The target is an antibiotic biosynthesis monooxygenase from bacteria, or possibly one domain of it.

Target sequence: MHEGKVHVVALFVAAPGKENELAELLESLVEPTRREAGCIRYDLLRGLPGEAGDFAFVEEWENEATLDAHSRSAHLQAVIPKVVPLLGAPANVARYRQIR

Starting minibinder: GPFSSAEYRATMQRLQEHFVFLLAARARLARGPDRRLRRRFRRTRRRAQRVLRRAIRAEPENQIFRALAAHANRLA

Predicted structure:
Amino acid sequence: MHEGKVHVVALFVAAPGKENELAELLESLVEPTRREAGCIRYDLLRGLPGEAGDFAFVEEWENEATLDAHSRSAHLQAVIPKVVPLLGAPANVARYRQIR
Amino acid sequence: GPFSSAEYRATMQRLQEHFVFLLAARARLARGPDRRLRRRFRRTRRRAQRVLRRAIRAEPENQIFRALAAHANRLA
Repeated sequence: MHEGKVHVVALFVAAPGKENELAELLESLVEPTRREAGCIRYDLLRGLPGEAGDFAFVEEWENEATLDAHSRSAHLQAVIPKVVPLLGAPANVARYRQIR
Repeated sequence: GPFSSAEYRATMQRLQEHFVFLLAARARLARGPDRRLRRRFRRTRRRAQRVLRRAIRAEPENQIFRALAAHANRLA
């Protein structure tokens, strides 16, 4: 198997009244993740009013192996358990290959 | 032993699918009784719990799997 760059969009919806607490937890992931080997892009976005998602990560990784290492990183393992109870819907995490 | 990359991704995808259904069904059941939906909810919750028990056996230190298991157990 030949690995190429992997893009990720992760969408988060907060439970009512949990938007600020969720934002703080998600923000805490940014700097540690940007320091990971193979992290090309890791941007936290806030949804504009009326949009379906409250927050998103837009990510780019050198290959599937570096993305897989990220999924088990110490910072993700420490923070995501705190994120789970704050969600109003399950996180939607999708992987993409760039085609243009 | 621990999951391969492919096993990890497949496990997370299965869990996401189960939790999408479980959260939607719980919200609907809170608005009124539905015997068929309640039965499907219980069945899907058991399936999610089985997946999580297997995942925790494979990766006992994975705190995300443990948090999801606690979440599934709290769903009524």

Every structure and outcome below was computed, and none was measured in an experiment.

The first candidate, Leu23Tyr, ranked far higher than the starting design. In the binder's first helix, Leu23 had rested against the target's loop residues Ala89 and Pro90. Tyrosine kept those contacts and also reached Gly88, probably because a broad, flat ring covers more of a loop with so little side-chain bulk. This became the reference.

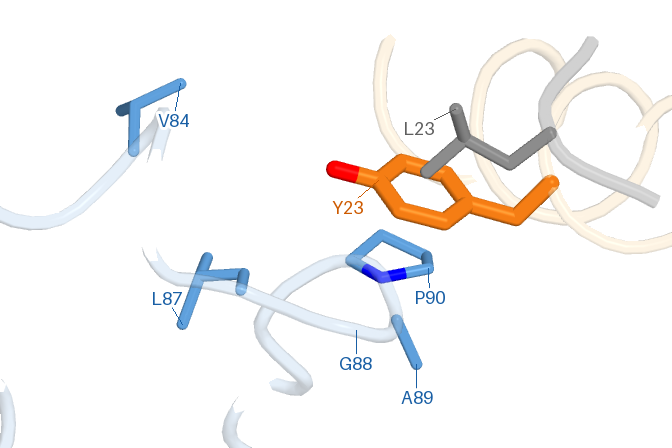
Leu23Tyr beside target Val84 and Leu87 to Pro90, with the old side chain gray, the new one orange and target residues blue. Here and below, any dashes link polar atoms that lie close in one sampled model; the text goes by what most predictions agree on, which may be fewer bonds.

With Tyr23Gln + Arg31Ser + Glu59Ser + His71Tyr, the modelled interface deteriorated sharply, and the reference stayed. The binder could not be placed reliably. Losing the ring at 23 or Glu59's salt bridge to target Arg72 could have been responsible, but the edits could not be separated.

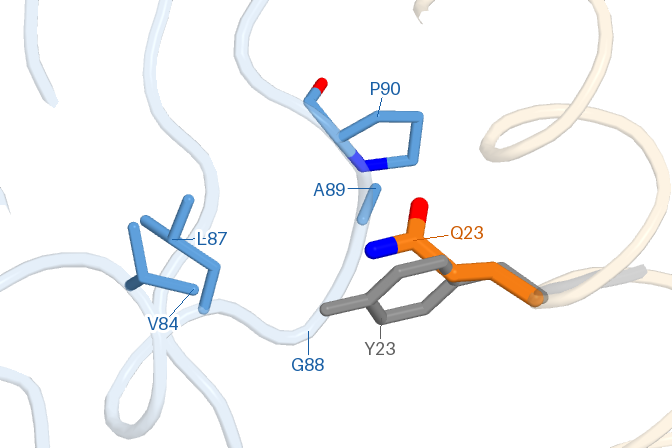
Tyr23Gln overlaid on the earlier pose, near target Val84 and Leu87 to Pro90.

His71Asn was predicted to be helpful and was carried forward. Both side chains, on the binder's third helix, lay against target Val84. The smaller asparagine may have fitted more comfortably, though the contacts themselves did not explain the gain.

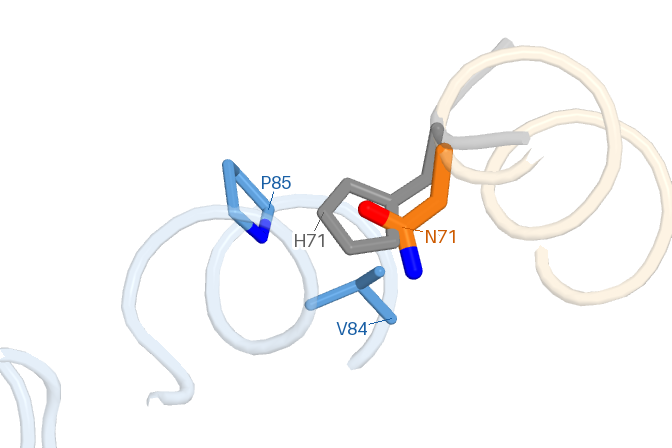
His71Asn next to target Val84 and Pro85.

Ala76Asp was predicted to be harmless but brought no benefit, so it was not kept. Neither residue at the binder's C-terminus made a lasting contact with the target.

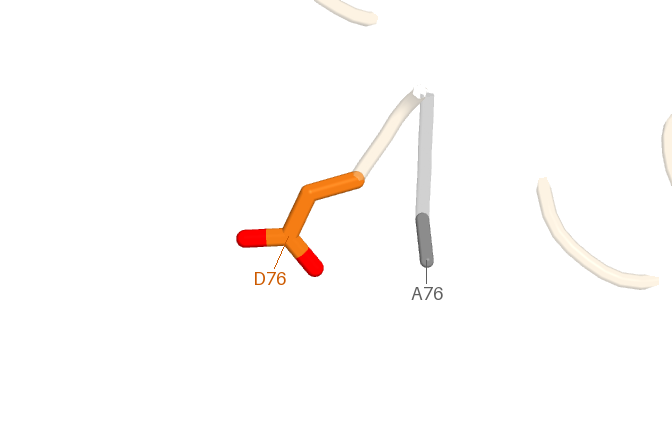
Ala76Asp, with no target residue near enough to draw.

Phe19Met left the ranking about level and was not adopted. Methionine took over the first-helix contact with target Pro90, suggesting that a flexible hydrophobic chain could stand in for the ring. Binder Tyr8 lost contact with target Arg72, and binder Gln16 lost its hydrogen bond to the backbone of target Val93, at no evident cost.

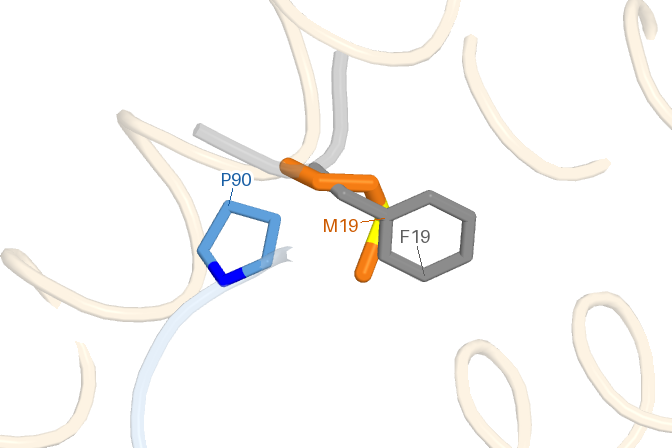
Phe19Met beside target Pro90.

Ser4Glu + Gln16Tyr + Asn71Met + Arg74Tyr ranked far lower and was dropped. No dependable pose emerged. In the reference, binder Gln16, Asn71 and Arg74 had met target Val93, Val84 and Pro85, respectively. Bulkier hydrophobic replacements may have fitted poorly, but no single edit could be blamed.

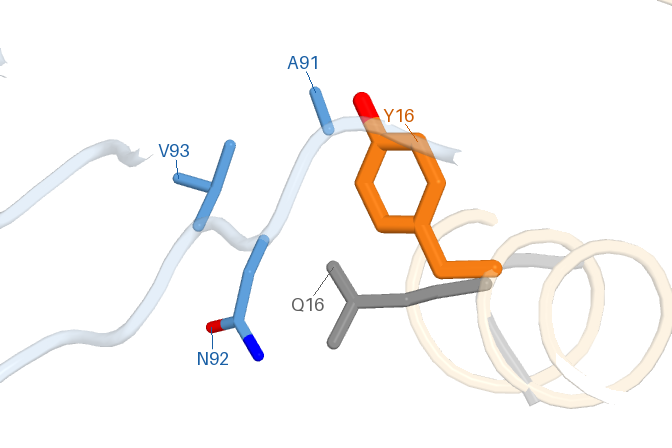
Gln16Tyr superposed on the earlier pose, with target Ala91, Asn92 and Val93.

The next candidate, Phe3Tyr + Tyr8Asn + Tyr23Asp + Ala67Ser, was predicted to be very harmful and was discarded. Its placement was uncertain. It removed the binder's Tyr8 ring from target Ser71 and Arg72, and substituted a charge for the ring covering the target's nonpolar Gly88 to Pro90. Either change was a plausible cause.

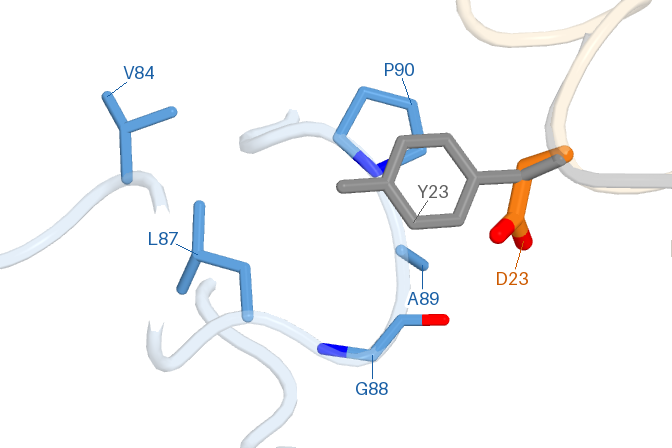
Tyr23Asp set onto the earlier pose, near target Val84 and Leu87 to Pro90.

Tyr23Leu alone ranked far lower, so tyrosine stayed. Leucine still touched target Ala89 and Pro90 but fell short of Gly88. Binder Gln16 also lost its hydrogen bond, but that had been tolerated with Phe19Met, making reduced coverage of the loop the likelier explanation.

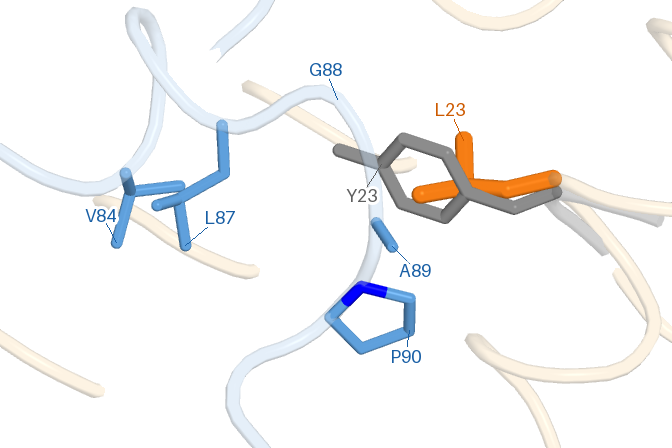
Tyr23Leu facing target Val84 and Leu87 to Pro90.

Under Ser4Thr + Gln13Asn + Tyr23Leu + Asn71His, the modelled interface deteriorated greatly, and the reference held. Binder positions 4 and 13 had no stable target contact before or after. The other edits undid both earlier gains: His71 still met target Val84, while Leu23 again missed target Gly88.

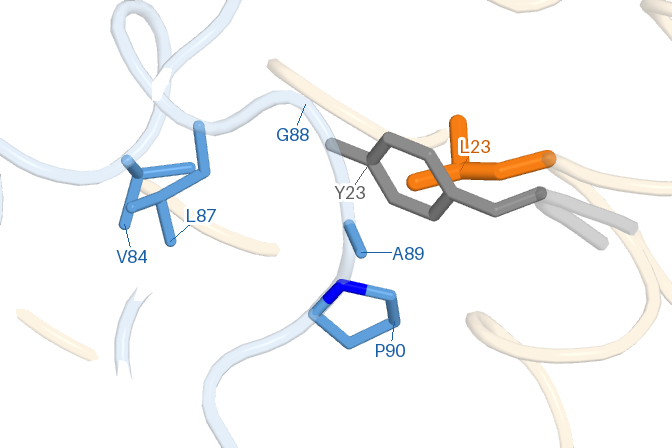
Tyr23Leu with target Val84 and Leu87 to Pro90 around it.

Arg9Gln + Phe19Pro + Glu61Leu + Ile64Leu fell far below the reference and was set aside. The prediction did not settle on a trustworthy pose. Binder Arg9 had formed a salt bridge with target Glu64, and binder Ile64 had nestled against target Leu76, Gln77 and Ile80. Disturbing either could have mattered, as could putting a helix-breaking proline at 19.

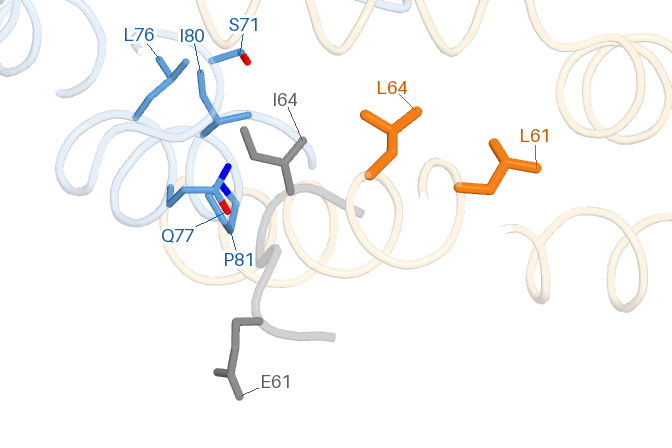
Ile64Leu and Glu61Leu overlaid on the earlier pose, near target Ser71, Leu76, Gln77, Ile80 and Pro81.

Glu59Asp + Glu61Gln + Leu68Val + Arg74Gln was predicted to be strongly harmful and was not kept. On the binder, Asp59 lost the salt bridge to target Arg72, Val68 only grazed target Val84, and Gln74 no longer held against target Pro85. Position 61 stayed at the fringe of target Gln77, while the Tyr8 contact with Arg72 and the Gln16 hydrogen bond disappeared. The shortened side chains seemed to lack reach, though their individual costs were unknown.

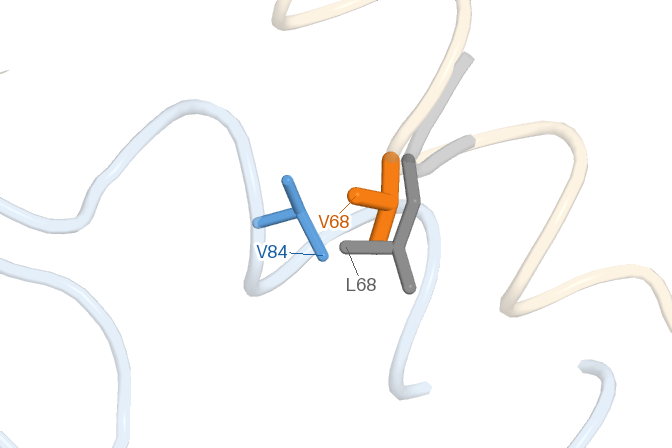
Leu68Val opposite target Val84.

Val20Phe ranked about the same, leaving the reference in place. The larger first-helix side chain kept target Pro90 and added Asn92. There was evidently room for a ring, but extra contact did not amount to a better prediction.

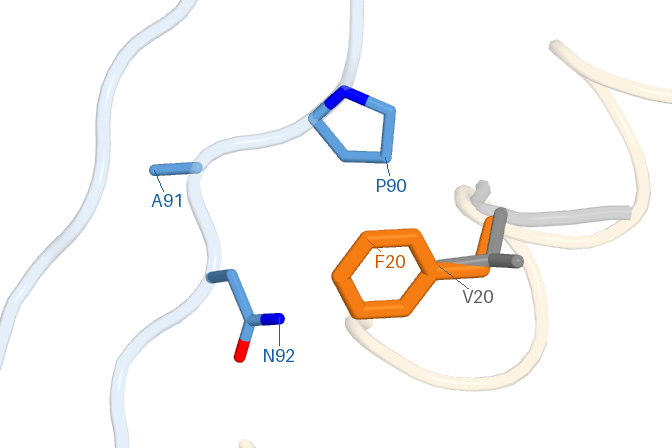
Val20Phe alongside target Pro90, Ala91 and Asn92.

Phe19Asn + Glu61Asp + Asn62Thr + Gln63Phe ranked much lower and was rejected. No reliable complex was predicted. The edits put a polar group where binder Phe19 had covered target Pro90, and remodelled the binder stretch facing target Gln77, where Gln63 had made a backbone hydrogen bond. Either region might have accounted for the drop.

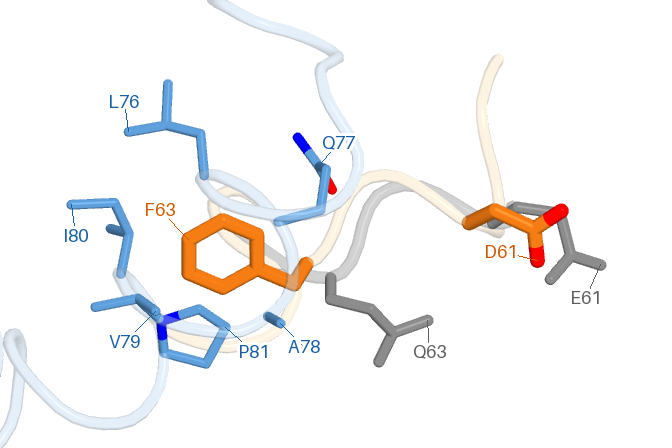
Gln63Phe and Glu61Asp placed on the earlier pose, beside target Leu76 to Pro81.

With Ala67Trp, the modelled interface deteriorated badly, so alanine remained. This third-helix position had sat against target Pro81, whereas tryptophan met Val84 and Ala91 and the pose shifted. Binder Tyr8 and Arg9 rearranged their contacts too, with Arg9 leaving target Arg95. The ring was probably too large for the original close fit between the helices.

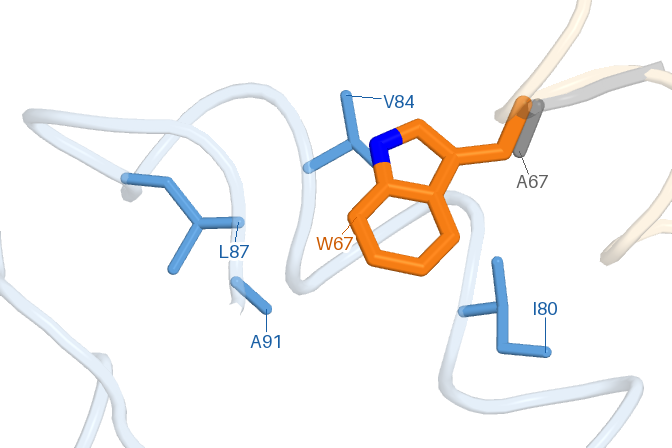
Ala67Trp, with the old binder laid onto the new pose, among target Ile80, Val84, Leu87 and Ala91.

Phe3Leu + Ser5Asp + Gln13His + Asp34Ser ranked higher and became the reference. Binder Asp5 gave up serine's hydrogen bond to target Asp68 and gained a salt bridge to target Arg72, despite lying close to Asp68's like charge. Binder Arg9 gained a salt bridge to Asp68, while binder Tyr8 left target Ser71. Leu3 preserved the backbone hydrogen bond to Arg72, and positions 13 and 34 still had no lasting target contact. Better charge pairing was a reasonable explanation, but no edit was tested alone.

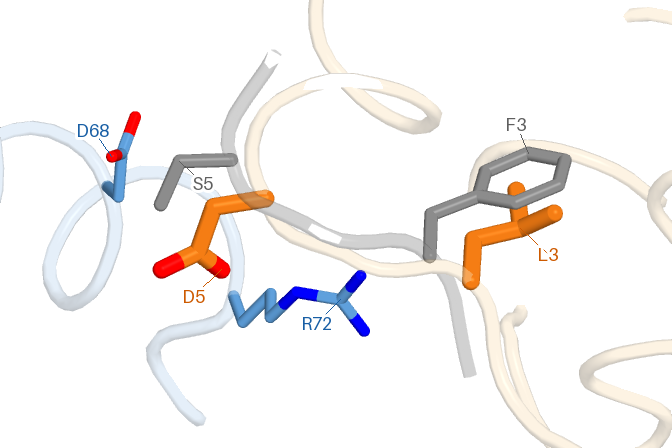
Ser5Asp and Phe3Leu near target Asp68 and Arg72.

Phe19Val + Glu59Arg + Ala67Lys + Asn71Leu was predicted to be very harmful and went no further. The binder's position was left unresolved. Arg59 replaced a partner of target Arg72 with a like charge, and Lys67 brought a long, charged chain to the close contact with target Pro81. Both were suspects, although neither was isolated.

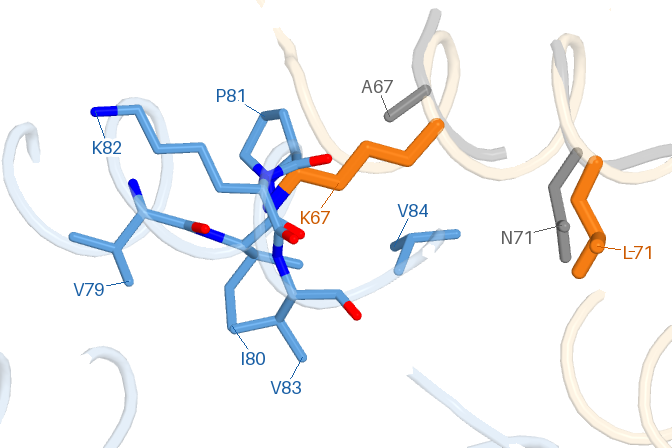
Ala67Lys and Asn71Leu superposed on the earlier pose, along target Val79 to Val84.

Tyr23Leu, now made on the updated reference, ranked far lower and was not retained. The pose shifted, and leucine met target Pro90 and Asn92 instead of Gly88 and Ala89. New hydrogen bonds from binder Tyr8 to target Ser71 and binder His13 to target Glu64 did not compensate. This suggested that the tyrosine also helped hold the binder in register.

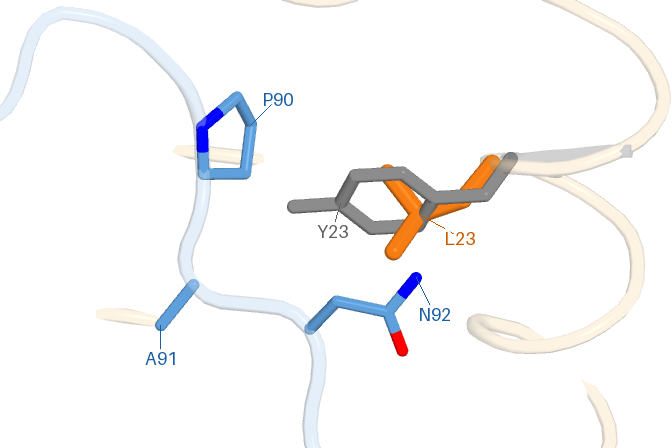
Tyr23Leu, with the old binder laid onto the new pose, near target Pro90, Ala91 and Asn92.

For Leu3Phe + Asp5Ser + Tyr23Leu + Asn71His, the modelled interface deteriorated markedly, and the reference stood. These edits restored starting residues. Binder Leu23 touched only target Ala89, and the salt bridges from binder positions 5 and 9 to target Arg72 and Asp68, respectively, were lost. Binder Gln16 also lost its hydrogen bond, and Ile64 lost target Leu76. The result fitted the earlier reversions at 23, though the other edits may have contributed.

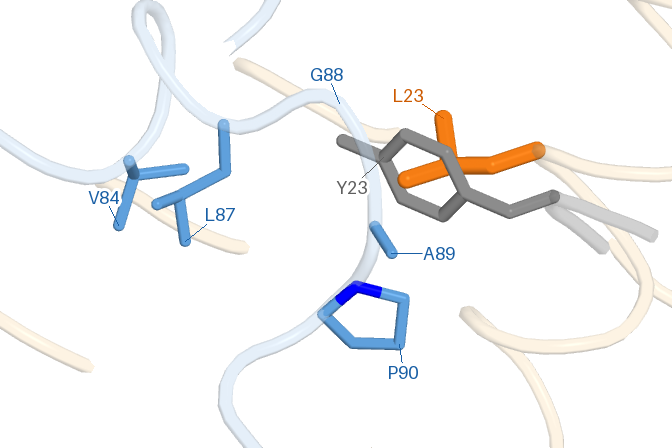
Tyr23Leu shown against target Val84 and Leu87 to Pro90.

The best design overall therefore carried Phe3Leu + Ser5Asp + Gln13His + Leu23Tyr + Asp34Ser + His71Asn. It ranked far higher than the start and had a confidently predicted interface.

Final sequence: GPLSDAEYRATMHRLQEHFVFLYAARARLARGPSRRLRRRFRRTRRRAQRVLRRAIRAEPENQIFRALAANANRLA

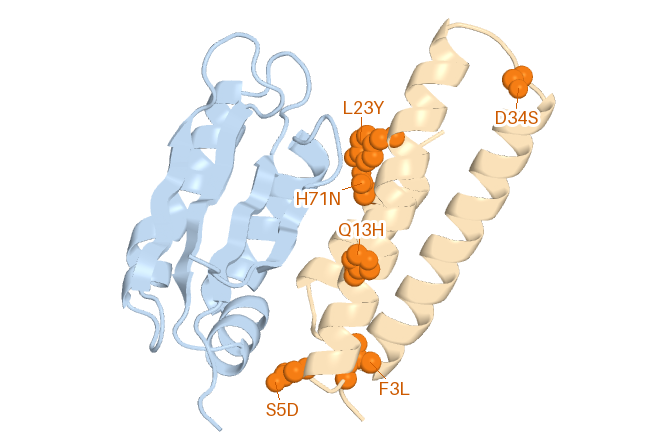
The whole final complex, with the target pale blue, the binder pale orange and side chains that differ from the start as orange spheres.

The predictions favored, most clearly, tyrosine at binder position 23, spread across the target's Gly88 to Pro90 loop. Beside it, hydrophobic residues at 19 and 20 covered target Pro90, with methionine at 19 or phenylalanine at 20 serving about equally well. Along the target helix from Leu76 to Val84, the preferred design used the binder's hydrophobic Ile64 and Leu68, a small Ala67, and asparagine rather than histidine at 71.

At the charged patch, the predictions favored acidic binder residues at 5 and 59 facing target Arg72, and binder Arg9 facing target Glu64 and Asp68, although that evidence came only from combined edits. They argued most directly against leucine at 23 and tryptophan-sized bulk at 67. More tentatively, they disfavored polar replacements over the nonpolar loop, shorter side chains at 59, 68 and 74, and a positive charge facing target Arg72.